Engineer: The target is a U-box domain-containing protein from the flowering plant group Pentapetalae, possibly just one domain of it. Its sequence is: MSELIFCLLAQLCSCADGRAQFLAHSGGMAVVSKRILRVSAVVDDRAVHIFGLIAKFSATKEVLHEMLKVGAVSKLCMVLQADCAKYLKDKVREMLRMHASAWNNSPCIQVYLLTRYPMLQF

The starting binder is an antibody Fv, numbered sequentially along each chain: VH: EVQLLESGGDLIQPGGSLRLSCAASGVTVDDYDMSWVRQAPGKGLEWVSIISTIGSTYYADSVKGRFTISRDNSKNTLYLQMHSLRAEDTAVYYCARNEGLLAMDVWGKGTTVTVSS VL: DIVMTQSPSFLSASVGDRVTITCRASQGIGLFFAWYQQKPGKAPKLLIQAVSRLQSGVPSRFSGSGSGTEFTLTISSLQPEDFATYYCQQNLGFLFTFGQGTKVEIK

The predicted pose of the binder on its target:
Amino acid sequence: MSELIFCLLAQLCSCADGRAQFLAHSGGMAVVSKRILRVSAVVDDRAVHIFGLIAKFSATKEVLHEMLKVGAVSKLCMVLQADCAKYLKDKVREMLRMHASAWNNSPCIQVYLLTRYPMLQF
Amino acid sequence: EVQLLESGGDLIQPGGSLRLSCAASGVTVDDYDMSWVRQAPGKGLEWVSIISTIGSTYYADSVKGRFTISRDNSKNTLYLQMHSLRAEDTAVYYCARNEGLLAMDVWGKGTTVTVSS
Amino acid sequence: DIVMTQSPSFLSASVGDRVTITCRASQGIGLFFAWYQQKPGKAPKLLIQAVSRLQSGVPSRFSGSGSGTEFTLTISSLQPEDFATYYCQQNLGFLFTFGQGTKVEIK
């Protein structure tokens, strides 16, 4: 059930109008954020994809601040520490790196720095 | 051991096109962010472009719209496609592996591009 | 663009000297900072990343420090093989910039 809803939300966010409607809803990012690491690997994948689209195409100062406020940035950092697929962690690292200056006051940027390095070398 | 080997540098006229290659060994190119860096004769280092592990591409303003970074995982090779070349693009071009906090820990030997009439 | 400014651009020193090169960023860059060494005719070599983390195989006479916008490379006892040009780099985000370089000559 949740997996299908997140697939639909990800499709909605893949176009500019759908993403704008999702962001206009005050609870949307909070709901997506809360489900990360709580439901399934499919939900994690789709949630990270949704935030990835937002970070790439809709990253105003207000949106980036809202991601901090709802705990999305903290959840993304938890993905780096969790037993998640490499490709998912790579998406999260890129997001955190892309907006590191906007989120530099968040304690999870410190976690990103520590867990990325040297943990990603084999 | 990880090794990077650039090729494809040449003498070319302004407005011309050239494709640089960077063959990798001891590493899979899509496992790391990969960069191109250039150095004009007698000058300092200038970062040119990066491709991330998820395929996102970024460019220095001086080359945006004219250069395209790409990779072919089946050939384990990084590319830099250059168009509308100018005299100021004359440089040694290095490929580099980004690691850790995206510092460039492995470099190739460089390939020379000369843009001259 | 984050501008990286090195000081000095050129220095001459004797073997055994303590050498200090500074680099200033036009805005705060956190830990996203590295030092490179380049010898004539060679590719650059990473010395230090994350401000102070020495790369494997780099002699312990090299050290890095700094925070915010001010960063320093120190060579505690200059050796003949340290004749090179040194570059600082910011790597915050995905749009990197290098300092202009500091050429170190050994007397």

Where is the site?

Analyst: It is a largely helical surface running from K86 to Y117, with charged residues such as D90, E94 and R97 beside nonpolar ones such as A100 and L113. Every structure and outcome here is computed, and none comes from a binding measurement.

Engineer: Will VL F32I let the binder engage the target more strongly?

Analyst: No, far less strongly, the prediction says. In CDR-L1, F32 lies against the target's A100, Y112 and L113, and the mutant has no reliable pose. The smaller, branched isoleucine probably cannot cover this nonpolar patch as the flat ring does.

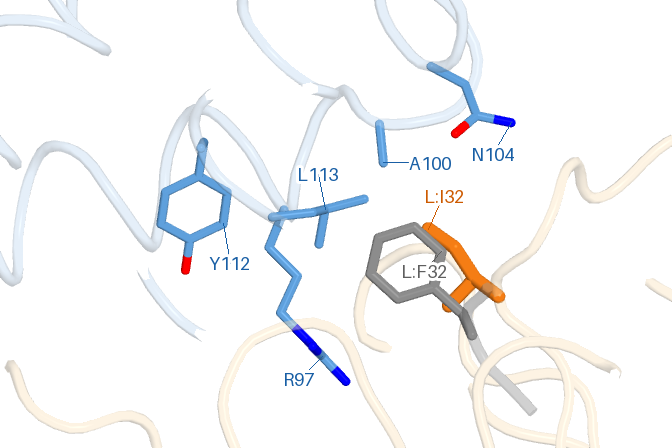
VL F32I near target A100, Y112 and L113, with the old side chain gray, the new one orange and target residues blue. These views use one predicted model apiece and draw its polar contacts as dashes; the description keeps to bonds found in a majority of the models.

Engineer: Will the target be bound less tightly after VH D33E with VH S56R?

Analyst: Yes, far less tightly in the model, which cannot settle on a pose. D33 in CDR-H1 has no steady contact in the parent sequence, while S56 in CDR-H2 hydrogen-bonds to the target's E94. Arginine complements that charge but may be too long for the space. Either mutation could be responsible.

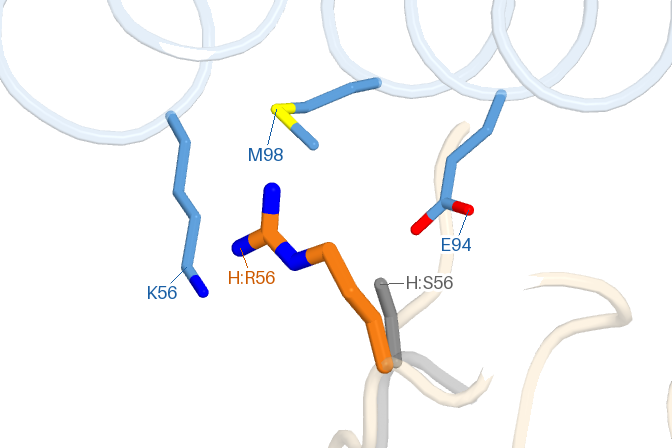
VH S56R with target K56, E94 and M98.

Engineer: What happens to binding in the VH L102F mutant?

Analyst: It is predicted to go down. This CDR-H3 position rests against the target's R97 with either side chain, so the contacts do not explain the loss.

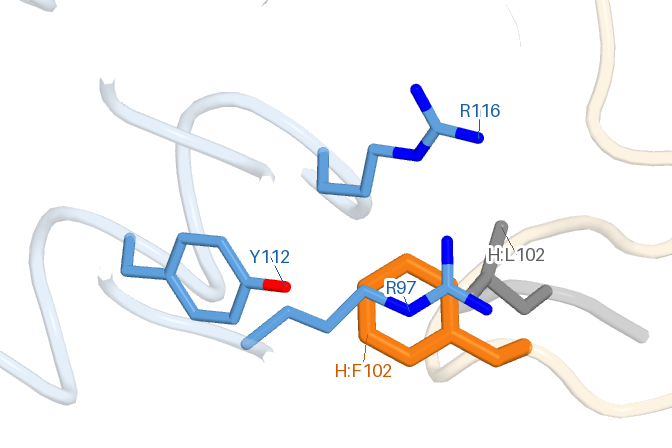
VH L102F with target R97, Y112 and R116.

Engineer: Does VH N98F make the association less stable?

Analyst: No, it is predicted to become far more stable, and this mutant becomes the parent sequence. N98 in CDR-H3 has no steady target contact, and phenylalanine only grazes R97. Elsewhere, VH D30 gains a backbone hydrogen bond to the target's K86, VH D31 meets K86, and VH T53 meets D90. VH Y58 loses its bond to E94, and VL L31 leaves L113. The ring may act indirectly, shaping the loop so the binder sits differently.

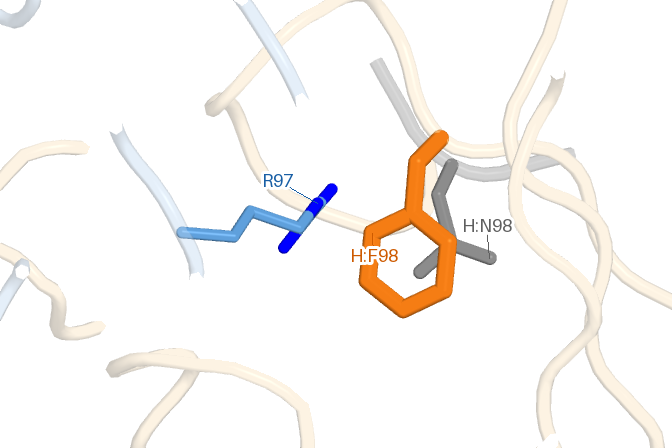
VH N98F near target R97, with the old binder laid onto the new pose.

Engineer: On this new parent sequence, does VH L102F weaken the interaction?

Analyst: Yes, the prediction is a much weaker interaction. L102 now touches the target's L113 and R116, whereas phenylalanine touches L113 and Y117. VH Y58 regains its bond to E94, but VH T53 loses one to R93, and VH L101 leaves L96 and Y112. The extra bulk may displace the neighboring leucine.

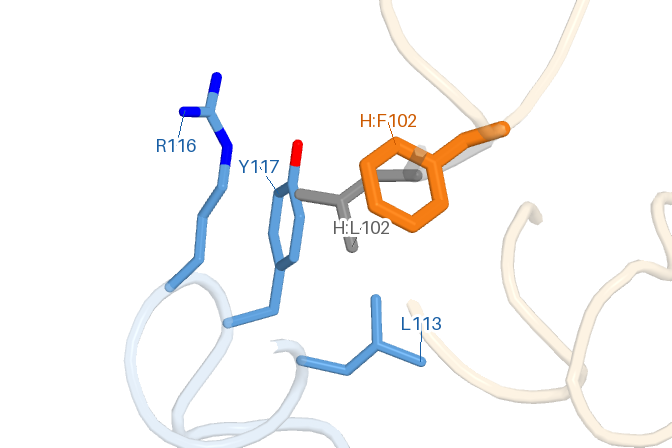
VH L102F with target L113, R116 and Y117.

Engineer: Will VH T28N let the binder engage the target more strongly?

Analyst: No, predicted binding is about as strong, so the parent sequence stays. Neither polar side chain at this CDR-H1 position makes steady contact with the target.

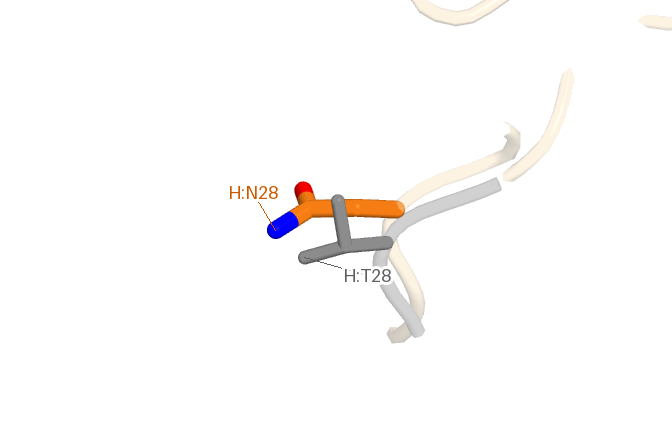
VH T28N, with no target residue close enough to be drawn.

Engineer: Will the target be bound less tightly after VH S56G with VH Y58L?

Analyst: Yes, far less tightly by prediction, with no trustworthy pose. In the parent sequence, S56 hydrogen-bonds to the target's E94 and Y58 brushes it. Both hydroxyls disappear, which plausibly leaves that carboxylate short of partners, though the two effects cannot be separated.

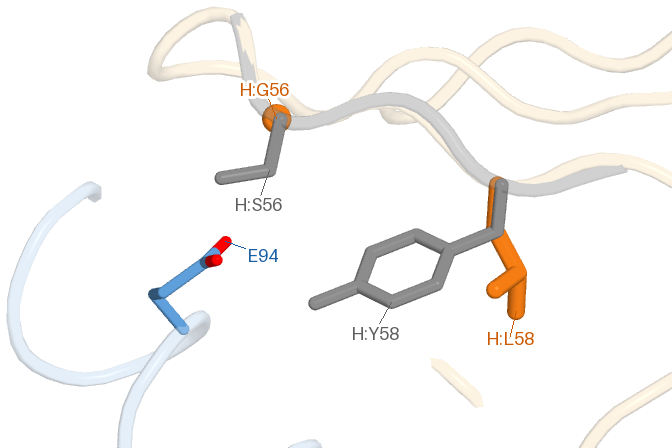
VH S56G and Y58L near target E94, with the mutant laid onto the earlier design's pose.

Engineer: What happens to binding with VH D33R and VL G30P?

Analyst: It likely falls steeply, and the model finds no dependable pose. D33 now forms a salt bridge with the target's R97, so arginine would replace attraction with repulsion. G30 in CDR-L1 skims the target's N104 and N105, and proline would restrict its backbone. Either could do the damage.

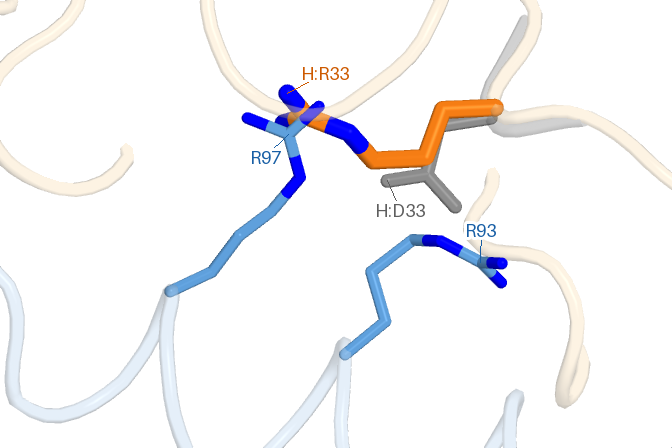
VH D33R near target R93 and R97, with the mutant laid onto the earlier design's pose.

Engineer: Does VL N91V make the association less stable?

Analyst: Yes, it is predicted to become less stable. Both side chains at this CDR-L3 position only graze the target's R97. VH L101 even gains contact with R93, and VL L31 with L113, so the contacts leave the decline unexplained.

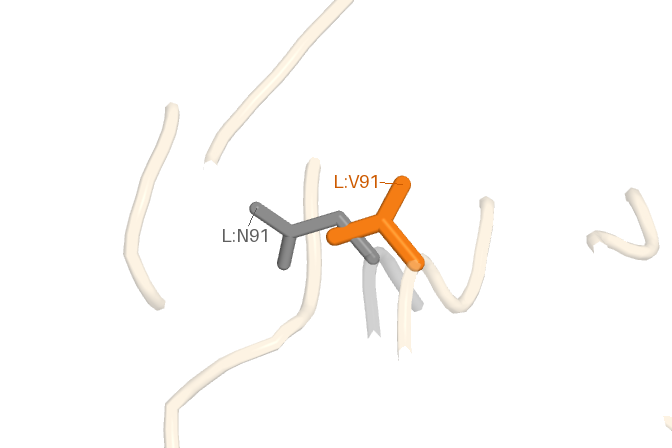
VL N91V, with no target residue near enough to show.

Engineer: Do VH D31V and VL L31I together weaken the interaction?

Analyst: Yes, greatly, in the prediction. VH D31 lies against the target's K86, while valine hardly reaches it and offers the lysine no opposite charge. VL position 31 moves from Q110 and L114 to L113 and L120. VH I54 gains K91 and VH Y58 bonds to E94, but VH D30 loses its bond to K86, VH L101 leaves L96, and VH L102 leaves L113. Loosening around K86 may contribute, though neither mutation is tested alone.

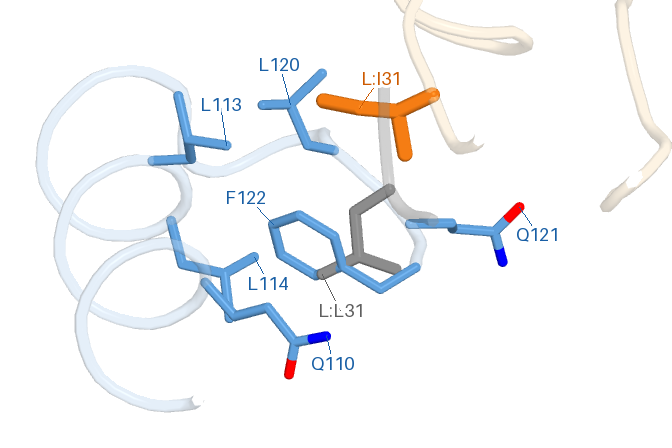
VL L31I with target Q110, L113, L114 and L120.

Engineer: Will VH I54L with VH L102V let the binder engage the target more strongly?

Analyst: Yes, more strongly in the model, and both carry forward into the parent sequence. In CDR-H2, I54 touches the target's D90 and E94, and leucine adds Y87 and K91. V102 keeps L113 but gives up R116. VH L101 also gains R93, VL L31 gains L113, and the VL G30 backbone hydrogen-bonds to N104. Leucine's shape may fit the helix better while the smaller valine lets its neighbors settle, but the credit belongs to the pair.

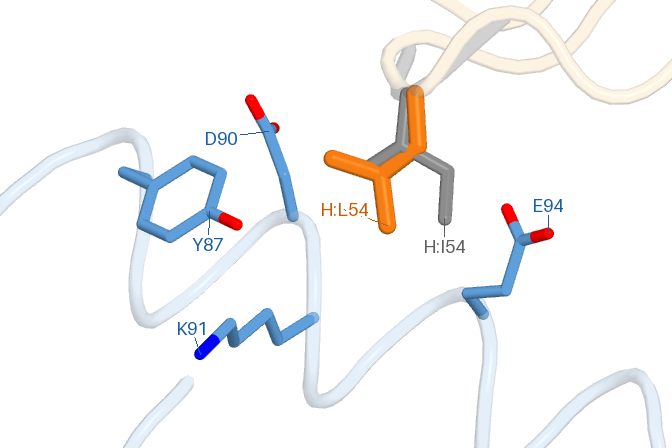
VH I54L with target Y87, D90, K91 and E94.

Engineer: Will the target be bound less tightly after VH L54A with VL R53I?

Analyst: Yes, the expected grip is far looser. Alanine keeps only the target's E94, giving up Y87, D90 and K91. In CDR-L2, position 53 touches L114 as either arginine or isoleucine. VH D31 also leaves K86, and VL A50 leaves L113. Lost packing at VH 54 is a plausible cause, though R53I may contribute.

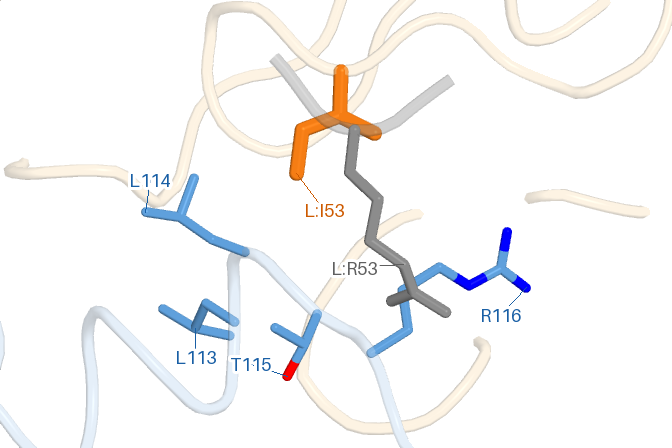
VL R53I with target L113, L114, T115 and R116.

Engineer: What happens to binding in the VL G93E mutant?

Analyst: It likely goes down. In CDR-L3, glycine's backbone hydrogen-bonds to the target's R97, whereas glutamate bonds to S101 instead. VH I50 and F98 gain contact with R97, but the bonds from VH D30 to K86 and VL G30 to N104 go, as does VL A50's contact with L113. Adding a side chain probably disturbs a close backbone approach.

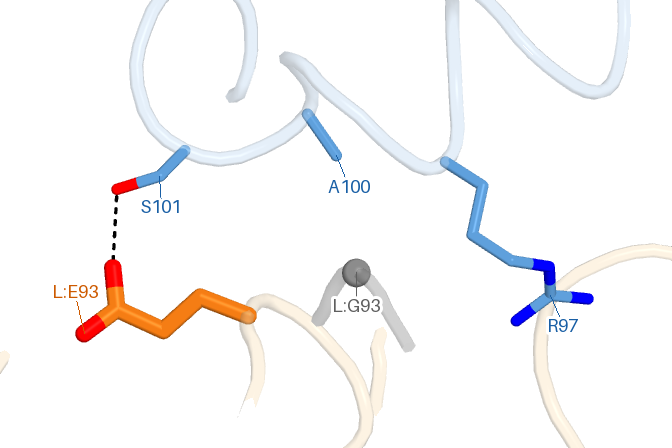
VL G93E with target R97, A100 and S101.

Engineer: Do VL I29L and VL G30R make the association less stable?

Analyst: Yes, far less stable, by prediction. Position 29 skims the target's N104 either way. Arginine trades glycine's backbone bond to N104 for packing there and a hydrogen bond to N105. VH F98 gains R97, while VL A50 leaves L113. The backbone bond may matter, but these changes do not clearly explain so large a drop.

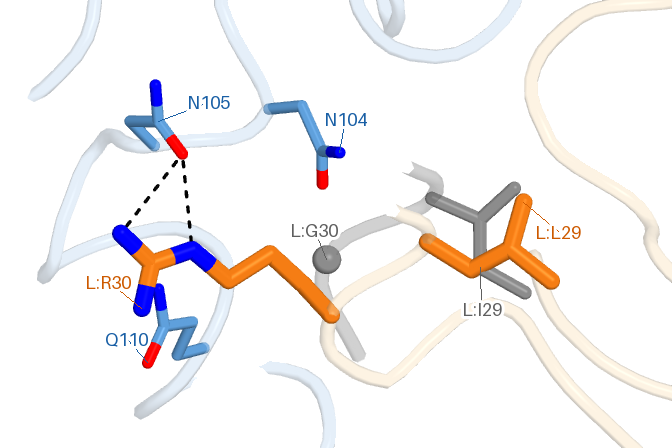
VL G30R and I29L with target N104, N105 and Q110.

Engineer: Do VL L92Y and VL G93F weaken the interaction?

Analyst: Yes, the modelled interaction is much weaker, with no convincing pose. In the parent sequence, L92 nestles against the target's A100, S101 and N104, and the G93 backbone bonds to R97. Adjacent aromatic rings probably crowd this close-fitting stretch, though their separate effects are unknown.

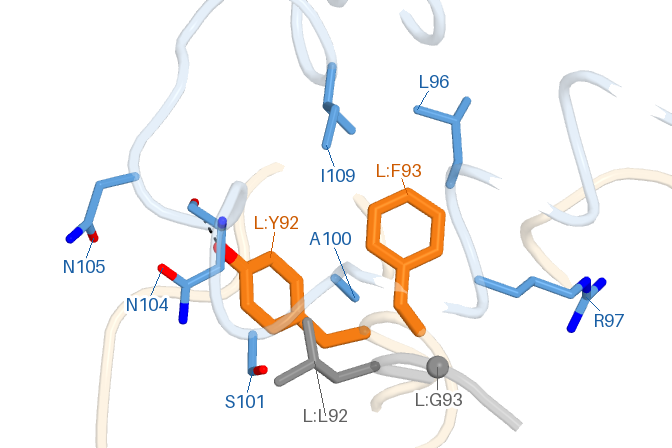
VL L92Y and G93F with target R97, A100, S101 and N104.

Engineer: Will VH F98Y with VL R53Y let the binder engage the target more strongly?

Analyst: No, less strongly, according to the prediction. VH Y98 presses more fully against the target's R97, and VL Y53 exchanges L114 for Y117, P118 and Q121. VH V102 and VL A50 also reach Y117, and the VL L54 backbone bonds to Q121. However, the backbone bonds to K86 and N104 vanish, and VL L31 leaves Q110. The new contacts seem not to repay those losses.

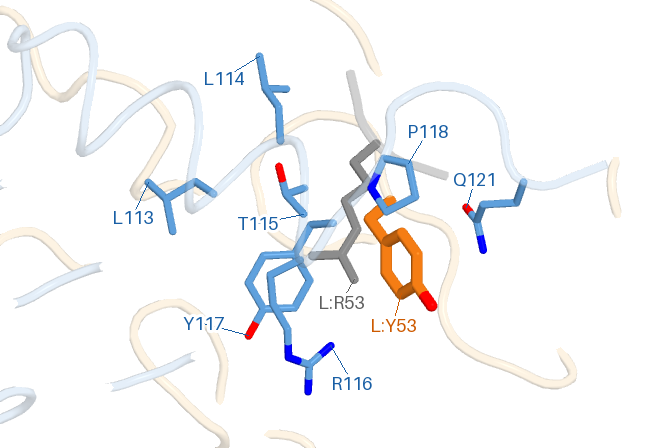
VL R53Y with target L114, Y117, P118 and Q121.

Engineer: Which design comes out best overall?

Analyst: The one carrying VH I54L, N98F and L102V, which has a confidently modelled interface and is predicted to bind far better than the start: VH: EVQLLESGGDLIQPGGSLRLSCAASGVTVDDYDMSWVRQAPGKGLEWVSIISTLGSTYYADSVKGRFTISRDNSKNTLYLQMHSLRAEDTAVYYCARFEGLVAMDVWGKGTTVTVSS VL: DIVMTQSPSFLSASVGDRVTITCRASQGIGLFFAWYQQKPGKAPKLLIQAVSRLQSGVPSRFSGSGSGTEFTLTISSLQPEDFATYYCQQNLGFLFTFGQGTKVEIK

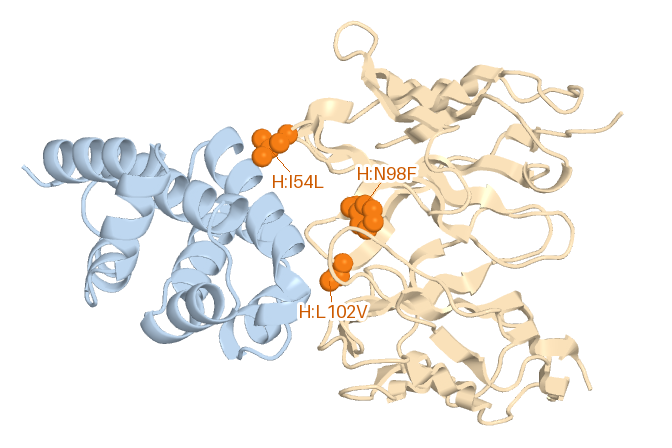
The final complex, with the target pale blue, the binder pale orange and side chains that differ from the start as orange spheres.

Engineer: So what does this target want from a binder?

Analyst: The predictions favor complementary polar groups along the charged helix: aspartates at VH 31 and 33 for the target's K86 and R97, and small hydroxyl side chains at VH 52, 53 and 56 for E94 and D90. They favor nonpolar packing alongside, with VH L54 against Y87 and K91, VH L101 against L96 and Y112, VL L92 against A100, and VL F94 against M98. The target's L113 is covered by VH V102, VL L31 and the ring of VL F32.

The clearest single gain is phenylalanine at VH 98, despite its slight direct contact. The predictions also favor keeping VL N91, and the glycines at VL 30 and 93, whose backbones bond to N104 and R97. They disfavor phenylalanine at VH 102, isoleucine at VL 32, and new contacts that come at the cost of those backbone bonds. Evidence from paired mutations is less certain, but it also argues against shrinking VH 54, removing the aspartates or crowding CDR-L3.